Scientist: What is the target, and where does the binder sit?

Colleague: It is a bacterial bacteriocin immunity protein. The binder, a nanobody, sits on a mostly helical surface that mixes acidic, polar and hydrophobic side chains. The structures and every effect on binding discussed here are computed predictions, not measurements.

Scientist: Here is the target sequence: MNNNKKNQYLEMFLDIADELLQEQKIKSRRDFSSRYLNKCSNYIGSLVYQDKKPSIASGWTLFVNLNRQKQLPQWQKKLSDTLYNMALKD

And the starting nanobody, our first reference: QVQLVESGGGLVRTGGSLRLSCAASGSLFGSSRYKWYRQAPGLQREWIATISPSGSTYYASSVEGRFTGSRENEETVYLYLNNLEPEDTAVYYCEVFLIDSLQTYWGQGTQVTVSS

Numbering runs sequentially along each chain, with no antibody scheme. What does the framework swap K35→N do to the nanobody?

Colleague: Predicted binding is sharply reduced. K35, at the end of CDR1 where it meets the framework, forms a salt bridge with target E19, and with asparagine no reliable pose emerges. The shorter, neutral side chain probably cannot replace that charge pairing.

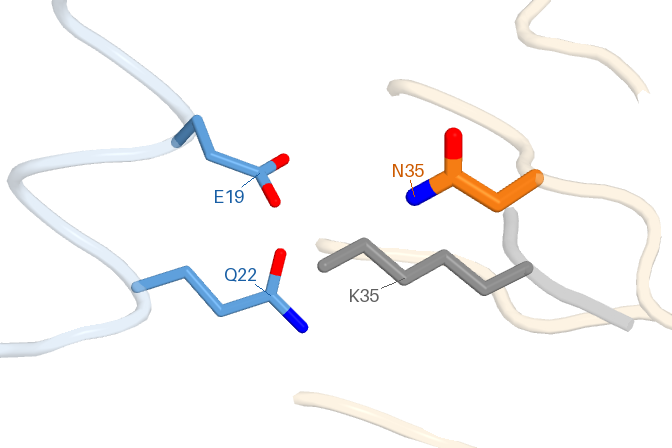
K35→N near target E19 and Q22, with the old side chain gray, the new one orange and target residues blue. In every panel, a dashed line is a polar contact in that particular model; only those that persist from model to model count as bonds in the text.

Scientist: What about P53→H in CDR2?

Colleague: Predicted binding is essentially unchanged. The proline only grazes target D15 and D18, and histidine makes no consistent contact, so little seems to be at stake. The reference stays.

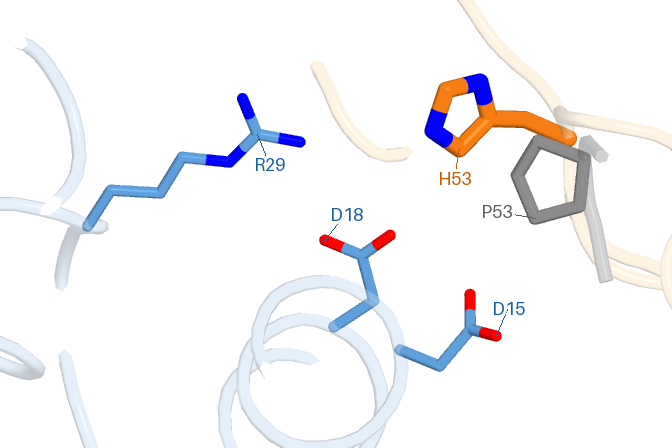
P53→H with target D15, D18 and R29.

Scientist: And F97→L in CDR3?

Colleague: That is expected to hurt badly. F97 rests against target L21 and Q22, whereas the leucine variant has no dependable pose. Leucine is also hydrophobic, so the ring's size or flat shape may matter.

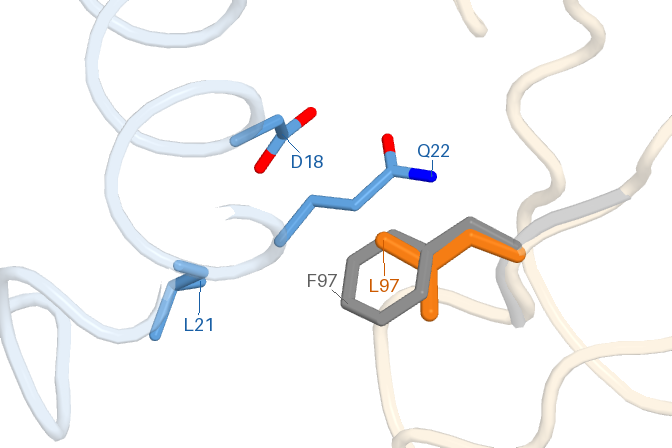
F97→L, overlaid on the earlier design's pose, with target D18, L21 and Q22.

Scientist: How does E95→L fare in the same loop?

Colleague: It greatly reduces predicted binding. E95 hydrogen-bonds to target Q22, which a leucine side chain cannot do, and the complex can no longer be placed with confidence. That polar pairing may help hold CDR3 in position.

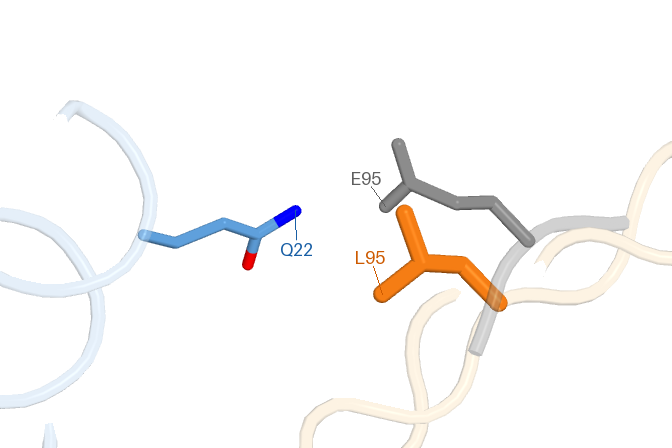
E95→L with target Q22.

Scientist: What happens with F97→R?

Colleague: Predicted binding is again much reduced. The ring's packing against target L21 and Q22 gives way to an uncertain pose. Despite the acidic residues nearby, a flexible, charged side chain seems a poor substitute here.

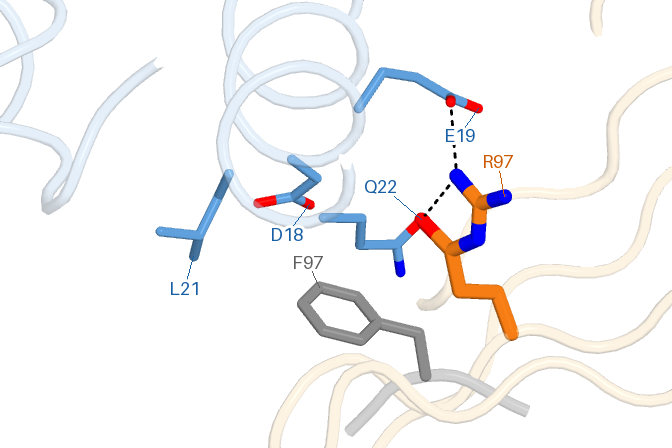
F97→R with target D18, E19, L21 and Q22.

Scientist: What about Y58→E in CDR2?

Colleague: This step leaves predicted binding about the same. Tyrosine hydrogen-bonds to target D15 and lies against W75 and K78, while glutamate forms a salt bridge with K78 instead. Elsewhere, binder T104 gains a hydrogen bond to target Q22, and binder R33 stops packing against E19. Gains and losses may cancel, and the reference keeps its tyrosine.

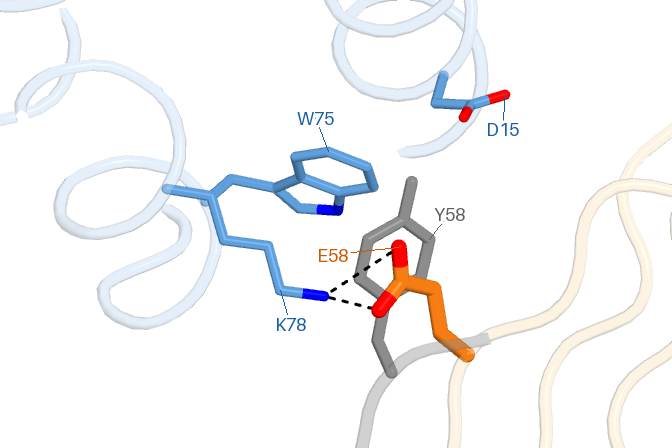
Y58→E with target D15, W75 and K78.

Scientist: And S54→D, also in CDR2?

Colleague: It is expected to hurt a great deal. Serine just brushes target E11, and aspartate yields no trustworthy pose. A likely cause is repulsion from the target's acidic E11 and D15.

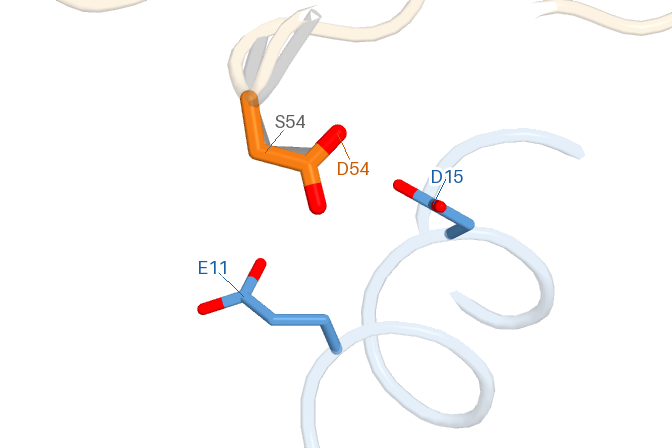
S54→D, overlaid on the earlier design's pose, with target E11 and D15.

Scientist: How about L102→R in CDR3?

Colleague: Predicted binding is improved, and this becomes the reference. Like leucine, arginine leans on target L21, but it adds a hydrogen bond to the backbone of K27, in a target loop. Its long stem can pack while its tip donates hydrogen bonds, which may explain the gain.

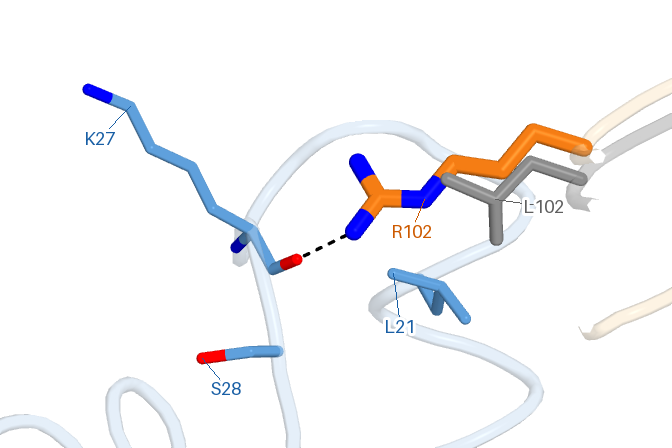
L102→R with target L21, K27 and S28.

Scientist: What does S54→R do?

Colleague: It improves predicted binding by a large margin. Serine hardly reaches target M1 and E11, whereas arginine lies along E11 and L14 and forms salt bridges with D15 and D18. Binder T104 also gains a hydrogen bond to target Q22, while binder R33 loses its packing on D18 and E19. Matching the acidic patch apparently outweighs the nearby like charge of target R29, and fits the opposite result with aspartate. The reference now carries L102→R/S54→R.

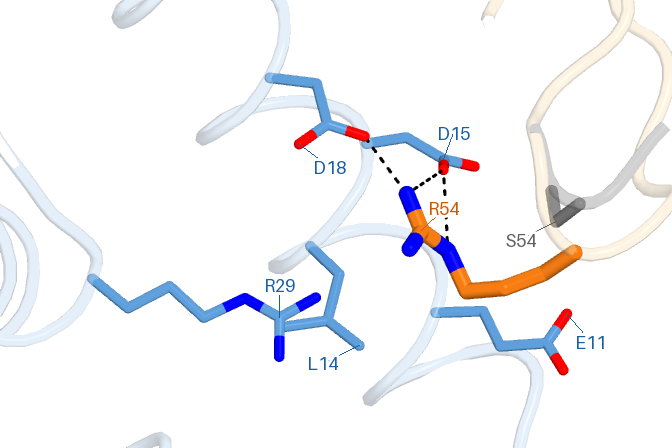
S54→R with target E11, L14, D15, D18 and R29.

Scientist: What about F97→H on that reference?

Colleague: Predicted binding is heavily reduced. Histidine keeps the contact with target Q22 but loses L21. Binder E95 loses its bond to Q22, and binder R102 lets go of L21 and K27, although R33 regains packing on E19. A smaller, more polar ring seems unable to support the surrounding loop.

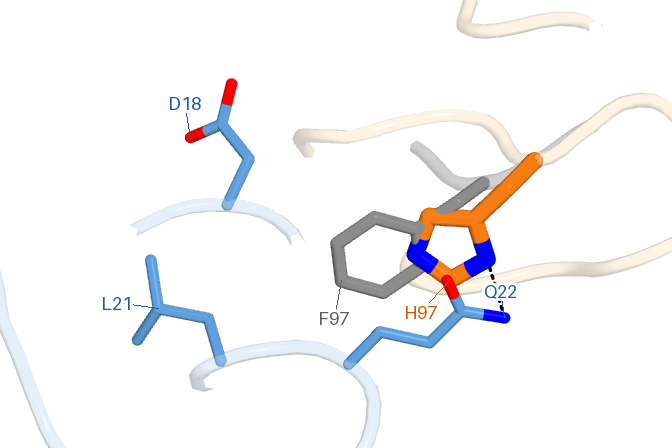
F97→H with target D18, L21 and Q22.

Scientist: And R102→Y?

Colleague: That swap is expected to hurt, so arginine stays. Tyrosine also packs against target L21 and hydrogen-bonds to the K27 backbone, so the contacts do not explain the difference.

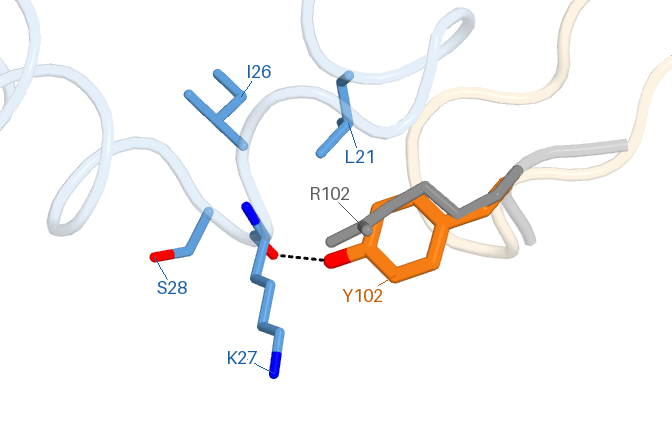
R102→Y with target L21, I26, K27 and S28.

Scientist: How does F97→V fare?

Colleague: Predicted binding is far reduced. Valine touches target Q22 but no longer L21, probably because it is too short. Binder E95 loses its bond to Q22, I99 its packing on D18, and Y58 its packing on K78. New contacts, from binder R33 to E19 and a salt bridge from binder E64 to K78, do not compensate.

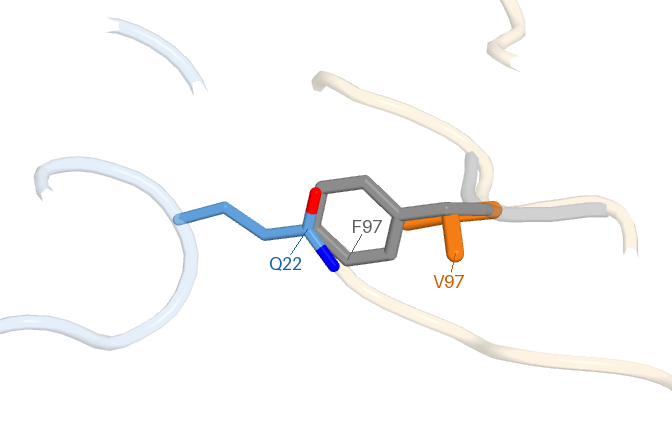
F97→V with target Q22, the old binder overlaid on the new pose.

Scientist: What about T104→Y in CDR3?

Colleague: It is expected to hurt substantially. Threonine hydrogen-bonds to target Q22, which tyrosine merely skims. Both have a hydroxyl, but tyrosine probably holds its own too far out to make that bond.

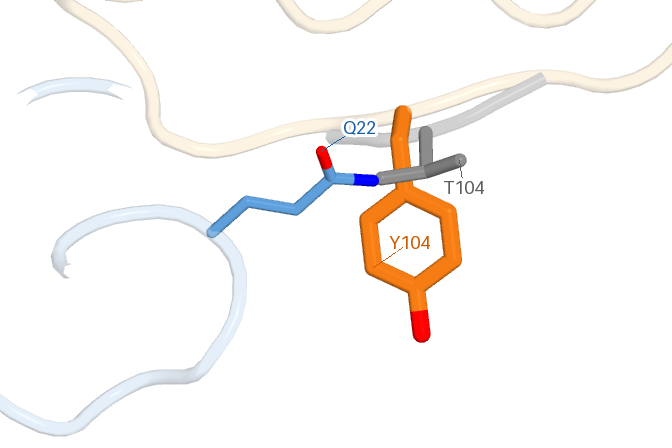
T104→Y with target Q22.

Scientist: And F97→Q?

Colleague: Predicted binding is strongly reduced. Glutamine loses target L21 and scarcely meets Q22, and the pose shifts. Binder R54 gains a salt bridge with target E11, but the E95 bond to Q22 goes, as does the packing of I99 on D18 and R102 on L21. Taken together, the swaps at 97 suggest that a large hydrophobic ring braces CDR3 against the helix.

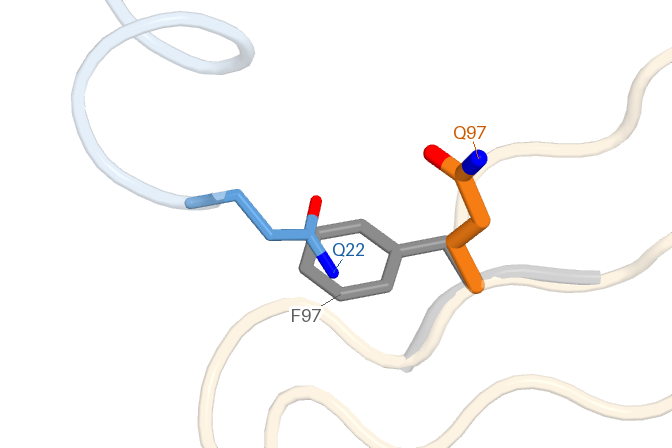
F97→Q with target Q22, the old binder overlaid on the new pose.

Scientist: What does S56→N do in CDR2?

Colleague: It is expected to help, and it joins the reference. Serine hydrogen-bonds to target E11, while asparagine bonds to both E11 and D15. Binder S52 gains a hydrogen bond to D15 too. The longer amide plausibly links these neighboring acidic side chains without adding negative charge.

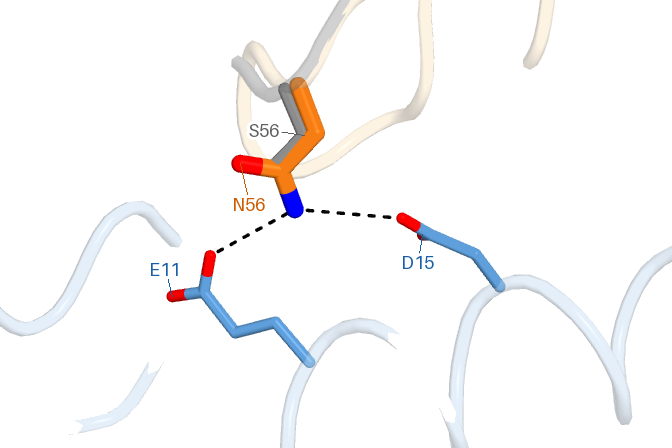
S56→N with target E11 and D15.

Scientist: And T50→L in the same loop?

Colleague: Predicted binding holds about level, so the swap is not kept. Threonine has only a glancing contact with target E19, and leucine settles against W75 instead. That added hydrophobic contact brings no evident benefit.

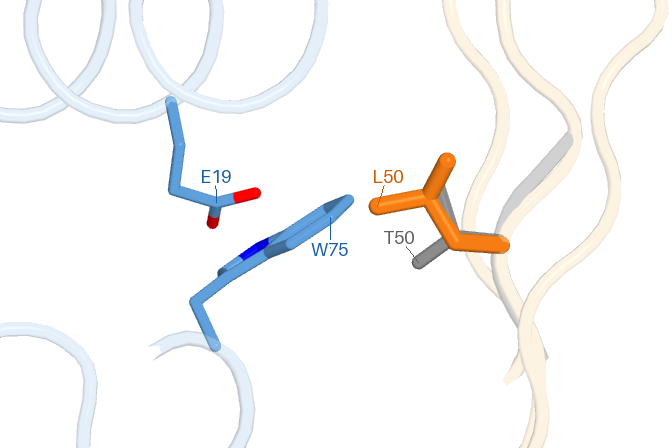
T50→L with target E19 and W75.

Scientist: Which design comes out best overall?

Colleague: The one with S54→R/S56→N/L102→R. Its predicted binding is much improved over the start, and its interface is modelled with confidence.

Its sequence is: QVQLVESGGGLVRTGGSLRLSCAASGSLFGSSRYKWYRQAPGLQREWIATISPRGNTYYASSVEGRFTGSRENEETVYLYLNNLEPEDTAVYYCEVFLIDSRQTYWGQGTQVTVSS

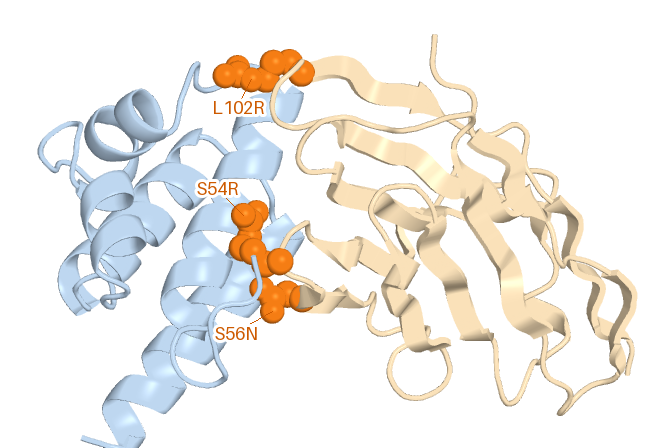
The final complex, with the target pale blue, the binder pale orange and the side chains that differ from the start as orange spheres.

Scientist: So what does this target want from a binder?

Colleague: The predictions favor positive charges and hydrogen-bond donors facing its acidic stretch. Binder R54 pairs with target D15 and D18, N56 bonds to E11 and D15, and K35 pairs with E19, as does the untested R33. Farther along, they favor phenylalanine at binder 97 against target L21 and Q22, with E95 and a small polar T104 bonding to Q22. Arginine is preferred at 102, reaching the target's K27 backbone. Binder positions 50, 53 and 58 each tolerate the swap tried.

The predictions argue against negative charge at 54, losing the lysine at 35, a hydrophobic replacement at 95, tyrosine at 102 or 104, and smaller or more polar side chains at 97.